# Designing an antibody Fv against a bacterial DUF3850 protein

The target is a bacterial DUF3850 domain-containing protein.

Target sequence: MNHELKIWPQYFARVKDGTKTFEIRNNDRGFQMGDTVLLKEYVPTQVGEPGHYTGEYLARKVGYVYRAEGNSVVFSLMPLDWRVNE

Starting heavy (HC) and light (LC) variable domains, each numbered sequentially: VH: QVQLVQSGAEVKKPGSSVKVSCKASGGSFSRYAISWVRQAPGQGLEWMGGIFLDFGTTNYAQKFQGRVTITADESTSTAYMELSSLRSEDTAVYYCARIGPGNDDDEDYVVEGFSIWGQGTTVTVSS VL: QSALTQPASVSASPGQSITISCTGTSSDMDEDYDLSWYQQHPGKAPKLLIFDANQRPSGVSHRFSGSKSGNTASLTISGLQAEDEADYYCASGGLTVPTVFGTGTKVTVL

Predicted starting complex, target first:
């Protein structure tokens, strides 16, 4: 399954440089191992300025999925060419 | 400046297949998606599927899953949609459309949505 | 199959304002998806009017504005003109996820 998620610039930068290797999200999307996630850099709404996309994005595979309390999930971000059970 | 030019009209018999091409000119393929949208006579717009050109990732509307195949050739900047097992209900105008930058060069904003459309390809399925 | 719900038709006199609604499920109207509006004149390809719920591309009149709240989006046309007589569609989707179009609204200028 493919997912698309907005991600704020400060977190996008950390995923891009490899220091942030995970995401925390609500599991209302049904994230599963092997799914594809497109992370789209999005500047959130500010006073006097509506939110907008920057045009930058990163694609990743959902790796290990940890189910947290409150219907939240933490999942690792794998390279797009990563294959489940390899 | 970016244009999408589609292949010409087709007349097909039920049970056959059609393959429509959509050639992009004047722009980059690296960060865009190409979608196929059809419109039967007197009816609304219906999304069929799309391909994200940067990764070649495809996605299809459930209604067309198993009958539609969307591909792209990056070397020629051309996307293709093939619809098999044609029926009279598949008579429609078929559009390709691209998600990409609009006419605004503001560095804080990128145009999303289908900003560029092909001219449409009429496919007629008759017995 | 599933489509975003729009009124079938809306009409008003020149100079008036109209609003077209677009409603879907929470999955269709996901906050991370791009909500867009299109204008289509007979025999022509659709034209993008609004993206990301409320943004206008260059060259689109300021008479067009959009908003989204929960599972409902709205397109407002102010100062209605004869050339605004067309079909209007909303859509929700993205680069790699399915796009869902609305059922379409015919706007008539009286």
């Amino acid at each position: 399954m493919n997912h698309e998620l907005k991600i704020w610039p400060q977190y996008f930068a950390r995923v891009k440089d490899g220091t942030k290797t995970f995401e925390i999200r609500n599991n209302d999307r049904g994230f599963q191992m092997g799914d594809t996630v497109l992370l789209k850099e999005y500047v959130p709404t500010q006073v006097g300025e509506p939110g907008h996309y920057t045009g930058e994005y990163l694609a990743r595979k959902v790796g290990y999925v940890y189910r947290a309390e409150g219907n939240s999930v933490v999942f690792s971000l794998m390279p797009l060419d990563w294959r489940v059970n390899e | 400046q970016v244009q999408l030019v589609q292949s010409g009209a087709e007349v097909k018999k039920p049970g056959s297949s059609v393959k429509v091409s959509c050639k992009a000119s004047g722009g980059s393929f690296s960060r865009y998606a190409i979608s196929w949208v059809r419109q039967a006579p007197g009816q609304g717009l219906e999304w069929m599927g799309g391909i994200f050109l940067d990764f070649g990732t495809t996605n299809y509307a459930q209604k067309f899953q198993g009958r539609v195949t969307i591909t792209a050739d990056e070397s020629t900047s051309t996307a293709y949609m093939e619809l098999s097992s044609l029926r009279s209900e598949d008579t429609a105008v078929y559009y390709c459309a691209r998600i990409g930058p609009g006419n605004d060069d503001d560095e804080d904003y990128v145009v999303e949505g289908f900003s560029i459309w092909g001219q449409g390809t009429t496919v007629t399925v008759s017995s | 199959q599933s489509a975003l719900t729009q009124p079938a038709s809306v009409s008003a006199s020149p100079g008036q304002s109209i609003t077209i609604s677009c409603t879907g499920t929470s999955s269709d109207m996901d906050e991370d998806y791009d909500l867009s509006w299109y204008q289509q004149h007979p025999g022509k390809a659709p034209k993008l009017l609004i993206f990301d719920a409320n943004q206008r591309p260059s060259g689109v009149s300021h008479r067009f504005s959009g908003s989204k709240s929960g599972n409902t989006a709205s397109l407002t046309i102010s100062g209605l003109q004869a050339e605004d007589e067309a079909d209007y569609y909303c859509a929700s989707g993205g680069l790699t996820v399915p796009t869902v179009f609305g059922t379409g609204t015919k706007v008539t200028v009286l």

Every structure and outcome here is a computed prediction, and none is a laboratory measurement.

## The CDR2 loops and LC CDR3

What happens in the first round, which combines HC F52Y and F55L with LC N54L and V97R?

Predicted binding is greatly reduced, and the starting design remains the baseline. The variant has no reliable pose. Originally, HC Phe52 and Phe55 cover target Leu38 and Tyr57, LC Asn54 grazes target Pro50, and LC Val97 rests against target His3 and Glu4. Several patches change at once, so no single edit can be blamed.

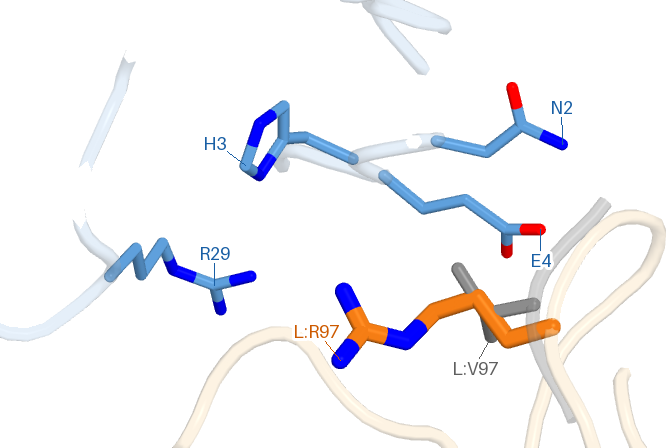
LC V97R is shown near target Asn2, His3, Glu4 and Arg29, with the old side chain gray, the new one orange and target residues blue. These views use one predicted model apiece and draw its polar contacts as dashes; a bond that most other predictions lack is treated as absent in the text.

What does LC G94H, in CDR3, do by itself?

It is predicted to destabilize the complex severely and is dropped. Gly94 only brushes target Glu4, yet with histidine the binder cannot be placed with confidence. The next residues, LC 95 to 97, make backbone hydrogen bonds to the target's first strand. Glycine may supply the tight fit or backbone shape that this pairing needs.

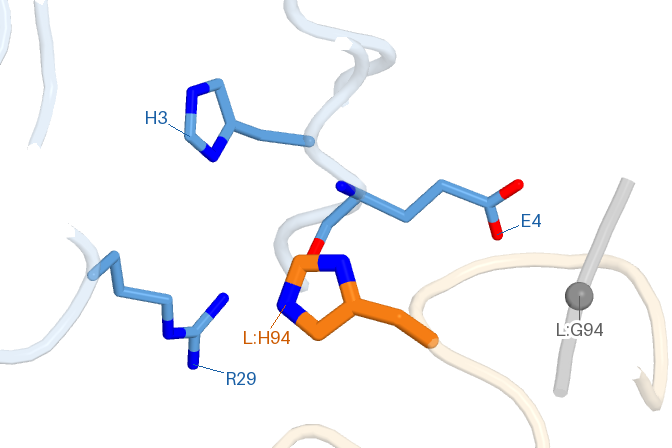
LC G94H is overlaid on the earlier design's pose beside target His3, Glu4 and Arg29.

## The two CDR3 loops

How does HC E112Y, in CDR3, fare?

It is computed to be favorable and becomes the baseline. Glu112 forms a salt bridge with target Lys40 and lies against target Tyr53. Tyrosine gives up the charge pair and packs against both, while HC Val110 also reaches target Tyr53. A lysine has a long hydrocarbon stem, and covering it with a ring may be worth more here than pairing with its charge.

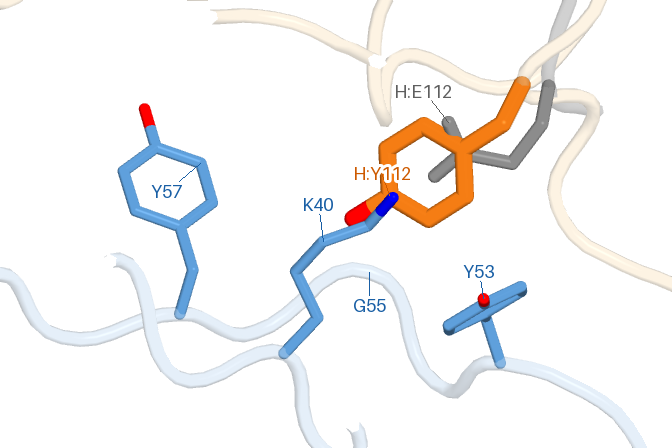
HC E112Y is shown with target Lys40, Tyr53, Gly55 and Tyr57.

What follows from LC T96I?

The edit is predicted to stabilize the complex and is carried forward. Threonine's side chain hydrogen-bonds to target Glu4. Isoleucine loses that bond, but keeps the backbone bonds to target Asn2 and Glu4 and adds packing against target Glu4 and Leu38. Both residues are beta-branched and suit an extended backbone, so the gain probably comes from isoleucine's larger nonpolar surface.

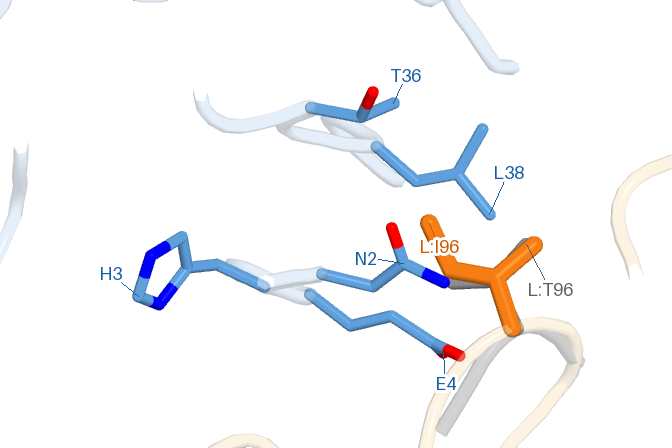
LC T96I is shown among target Asn2, His3, Glu4, Thr36 and Leu38.

What if HC Y112E now restores the glutamate?

Predicted binding is reduced, so Tyr112 stays. The salt bridge to target Lys40 returns at the expense of packing on that residue. A close approach between two acids, LC Asp34 and target Glu4, disappears, but this is evidently not enough. The comparison favors tyrosine with either threonine or isoleucine at LC 96.

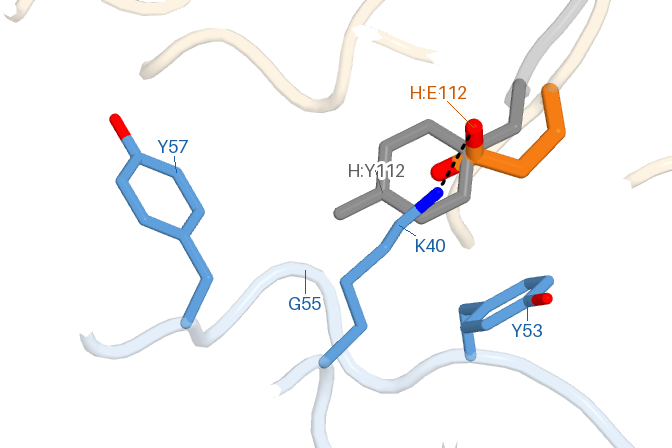
HC Y112E is shown with target Lys40, Tyr53, Gly55 and Tyr57.

What is the effect of LC G94R?

It is computed to be highly unfavorable and is discarded. Gly94 sits at the fringe of target Glu4, so arginine might seem to offer a salt bridge, but no dependable pose emerges. Histidine and arginine give the same result, which suggests that room or backbone geometry matters more here than charge.

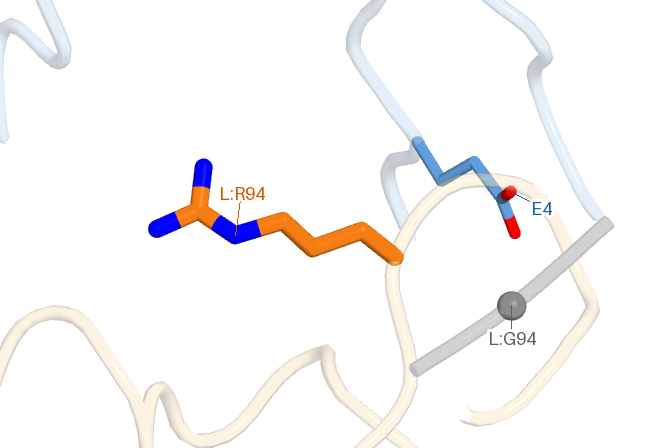
LC G94R is overlaid on the earlier design's pose next to target Glu4.

How does the complex respond to LC V97N?

Predicted binding drops sharply, and valine is retained. Asparagine keeps the backbone hydrogen bond and packing with target Glu4, but loses valine's contact with target Asn2 and His3. Elsewhere, LC Asp52 leaves target Tyr53, and LC Asp32 settles against target Arg29. Asparagine is polar and less inclined to form strands, so it probably supports this edge poorly even with the backbone bond intact.

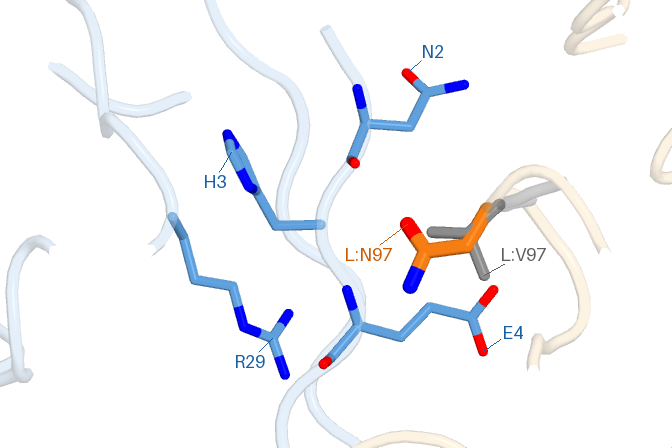
LC V97N is shown with target Asn2, His3, Glu4 and Arg29.

## LC CDR1 and the surrounding loops

What comes of HC R31M and V110R together with LC D32W and L95R?

The set is predicted to be very harmful, and none of it is kept. The new pose is too uncertain to read. In the baseline, HC Arg31 hydrogen-bonds to target Gly55 and Tyr57, and HC Val110 lies on target Thr54 and Gly55. LC Asp32 pairs with target Arg29, and LC Leu95 touches target Leu38. The edits remove polar partners and put charges into nonpolar contacts, and any of them could contribute.

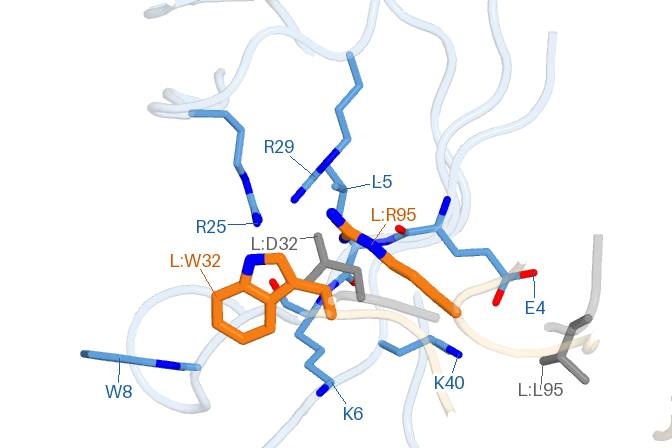
LC D32W and L95R are overlaid on the earlier design's pose near target Glu4, Lys6, Arg25, Arg29 and Lys40.

And what of LC D30Y, D34E, D52W and L95F?

This combination is predicted to destabilize the complex greatly, so the baseline stands. Before the edits, LC Asp30 and Asp34 form salt bridges with target Arg29 and Lys40, respectively, while LC Asp52 meets target Tyr53 and LC Leu95 meets target Leu38. Afterward, no trustworthy pose is found. The added rings could crowd the interface, and Tyr30 removes a charge partner, but these effects cannot be separated.

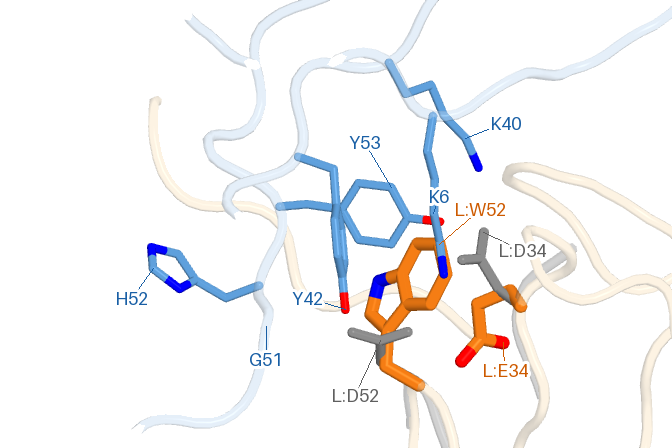
LC D52W and D34E are overlaid on the earlier design's pose near target Lys6, Lys40, Tyr42 and Tyr53.

What does LC D32E do alone?

Predicted binding is essentially unchanged, and Asp32 stays. Glutamate preserves the salt bridge to target Arg29 and the hydrogen bond to the backbone of target Lys6. It also reaches target Arg25 and shifts some packing from Lys6 to Arg29. This basic patch appears to accept either acid, and the extra salt bridge brings no clear gain.

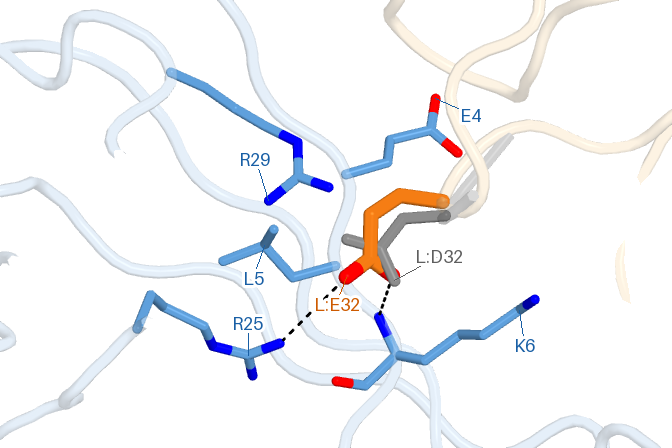
LC D32E is shown with target Glu4, Leu5, Lys6, Arg25 and Arg29.

## HC CDR3 and the strand-facing LC residues

Where does HC P101L leave the design?

The edit is predicted to be harmless, with no clear advantage, and is not adopted. Proline touches target Gly55 and Tyr57, and leucine extends that contact to target Lys40 and Tyr53. New polar contacts appear elsewhere, including a salt bridge from HC Arg31 to target Glu56, but HC Val110 lets go of target Thr54 and Gly55. The gains and losses plausibly cancel.

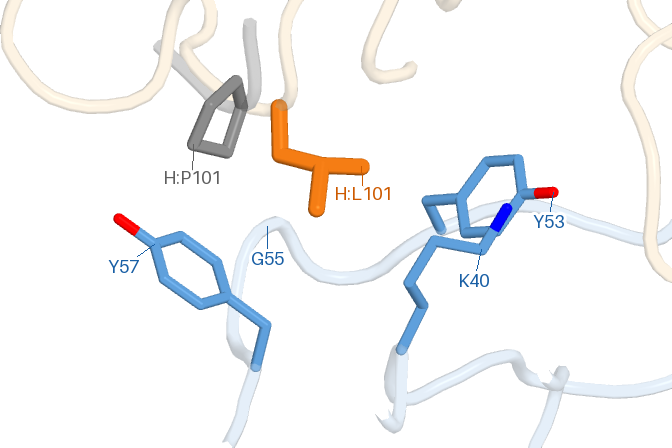
HC P101L is shown with target Lys40, Tyr53, Gly55 and Tyr57.

What results from HC Y112E plus LC D32S, G94S and I96V?

Together they are computed to be strongly unfavorable and are set aside. The binding arrangement becomes uncertain. HC Y112E, which gives up packing on target Lys40, is already unfavorable alone. In the LC, Ser32 lacks the charge to pair with target Arg29, Ser94 adds a side chain near target Glu4, and Val96 has less reach toward target Leu38. This round cannot show whether a small residue alone would fit at LC 94.

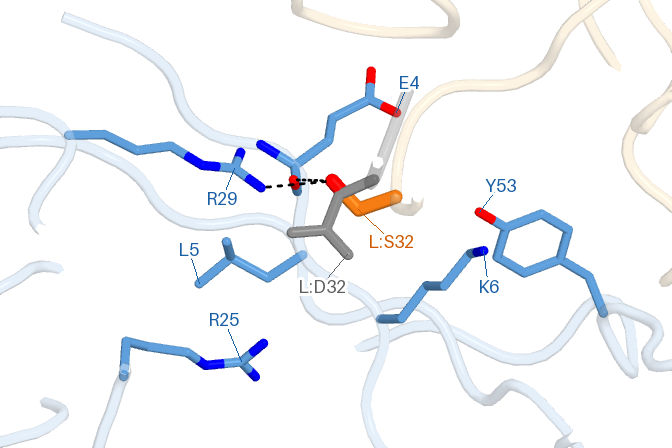
LC D32S is shown with target Glu4, Leu5, Lys6, Arg25, Arg29 and Tyr53.

How do HC D54F and F55M fare alongside LC N54V and I96R?

Predicted binding is much reduced, and the baseline holds. No credible pose is available to explain why. Phenylalanine cannot reproduce the hydrogen bond from HC Asp54 to target Tyr57, and methionine replaces the HC Phe55 ring on the patch around target Ala59. LC Asn54 is peripheral, whereas LC Arg96 puts a charge where isoleucine meets target Leu38. Those are possible causes, but none is tested separately.

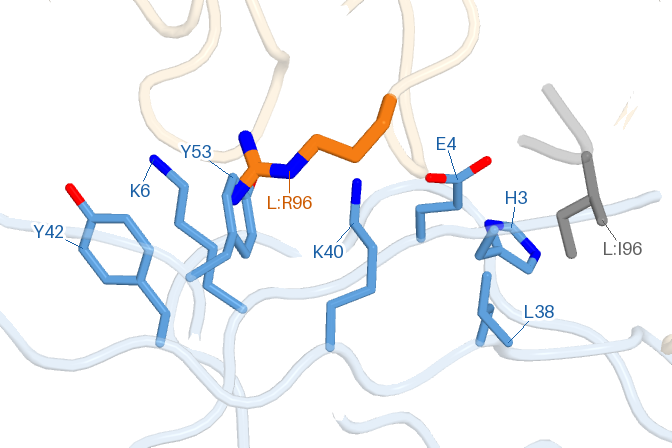
LC I96R is overlaid on the earlier design's pose near target Glu4, Lys6, Leu38, Lys40 and Tyr53.

What happens with LC L95R on its own?

It is predicted to be severely harmful, so leucine remains. Leu95 bonds through its backbone to target Glu4 and packs against target Leu38, while the arginine variant has no well-defined pose. A long, charged side chain probably fits this nonpolar contact badly. This edit could be enough to explain the earlier combination containing it, though that does not clear its companions.

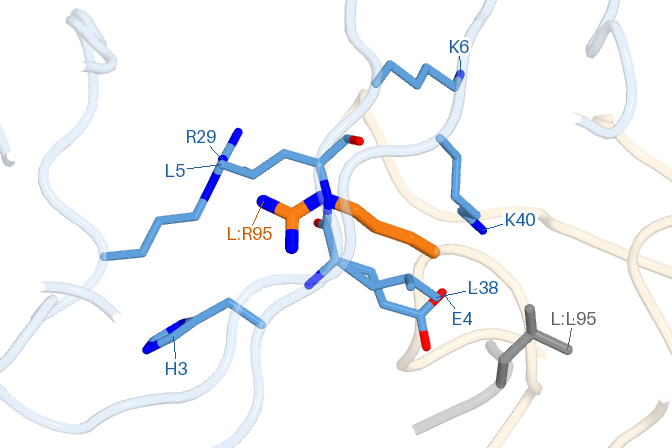
LC L95R is overlaid on the earlier design's pose near target Glu4, Lys6, Leu38 and Lys40.

## HC CDR2 and the rim of the interface

What is the outcome of HC F55L and G56D with LC D34E and Q55R?

The set is predicted to be helpful and becomes the baseline, although it loses contacts. HC Phe55 spans target Leu38, Tyr57, Ala59 and Leu80, whereas leucine keeps only Ala59. HC 56 makes no lasting target contact before or after, and LC 55 still just skims target Pro50 and Gly51. HC Phe52 also leaves target Leu38, and LC Asp32 loses its hydrogen bond to target Lys6.

LC Glu34 gives up aspartate's salt bridge to target Lys40 and its hydrogen bond to target Tyr53, but also escapes the nearby negative charge of target Glu4. That relief may help, yet the contacts do not settle the cause, and no edit can take sole credit. F55L and D34E both appear in earlier unfavorable sets, showing why a group's result cannot be assigned to each member.

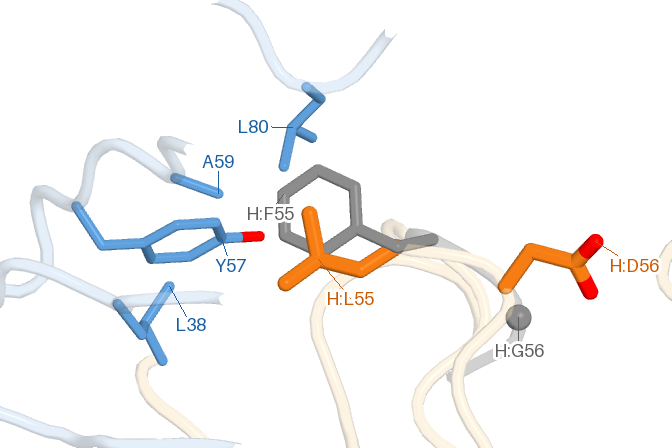
HC F55L and G56D are shown near target Leu38, Tyr57, Ala59 and Leu80.

What does HC Y109M, in CDR3, do?

It is computed to be neutral, and tyrosine stays. Tyr109 hydrogen-bonds to target Glu49 and rests on target His52, while methionine makes no persistent contact. These interactions with a target loop apparently contribute little.

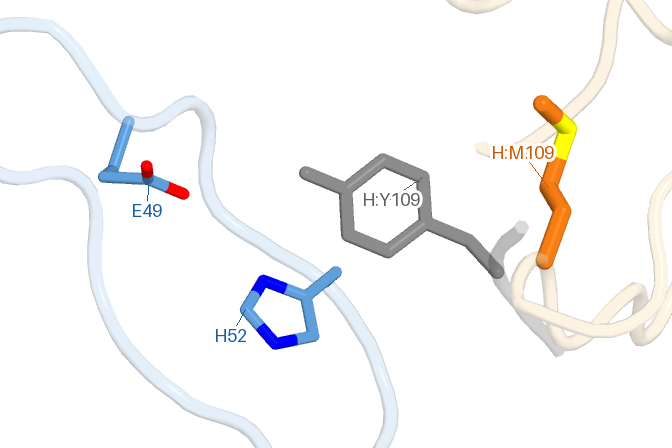
HC Y109M is shown with target Glu49 and His52.

## The whole interface

The best design carries HC F55L, G56D and E112Y with LC D34E, Q55R and T96I. Its predicted binding is greatly improved over the start, and its interface is modelled with confidence.

Its sequences are: VH: QVQLVQSGAEVKKPGSSVKVSCKASGGSFSRYAISWVRQAPGQGLEWMGGIFLDLDTTNYAQKFQGRVTITADESTSTAYMELSSLRSEDTAVYYCARIGPGNDDDEDYVVYGFSIWGQGTTVTVSS VL: QSALTQPASVSASPGQSITISCTGTSSDMDEDYELSWYQQHPGKAPKLLIFDANRRPSGVSHRFSGSKSGNTASLTISGLQAEDEADYYCASGGLIVPTVFGTGTKVTVL

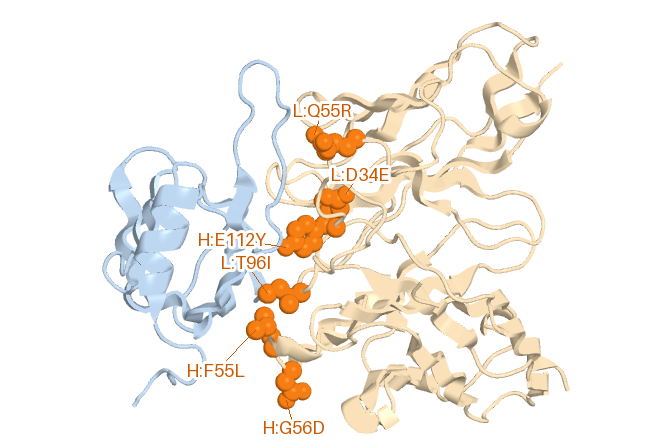
The final complex is shown with the target pale blue, the binder pale orange and side chains that differ from the start as orange spheres.

The predictions favor a binder whose LC CDR3 backbone pairs with the target strand at Asn2 and Glu4. They favor glycine at LC 94, followed by nonpolar Leu95, Ile96 and Val97 covering that strand and target Leu38. At HC 112, tyrosine against target Lys40 and Tyr53 does better than a salt-bridging glutamate.

Around this core, acidic LC residues 30 to 32 face target Arg29, with position 32 also reaching Arg25 and accepting either acid. HC Phe52, Asp54 and Pro101 contact target Tyr57, though the first two are never tested alone. HC 101 tolerates leucine, and HC 109 tolerates methionine.

The predictions argue most clearly against bulk at LC 94, arginine at LC 95 and asparagine at LC 97. Overall, they favor preserving the strand pairing and the close packing beside it over adding salt bridges.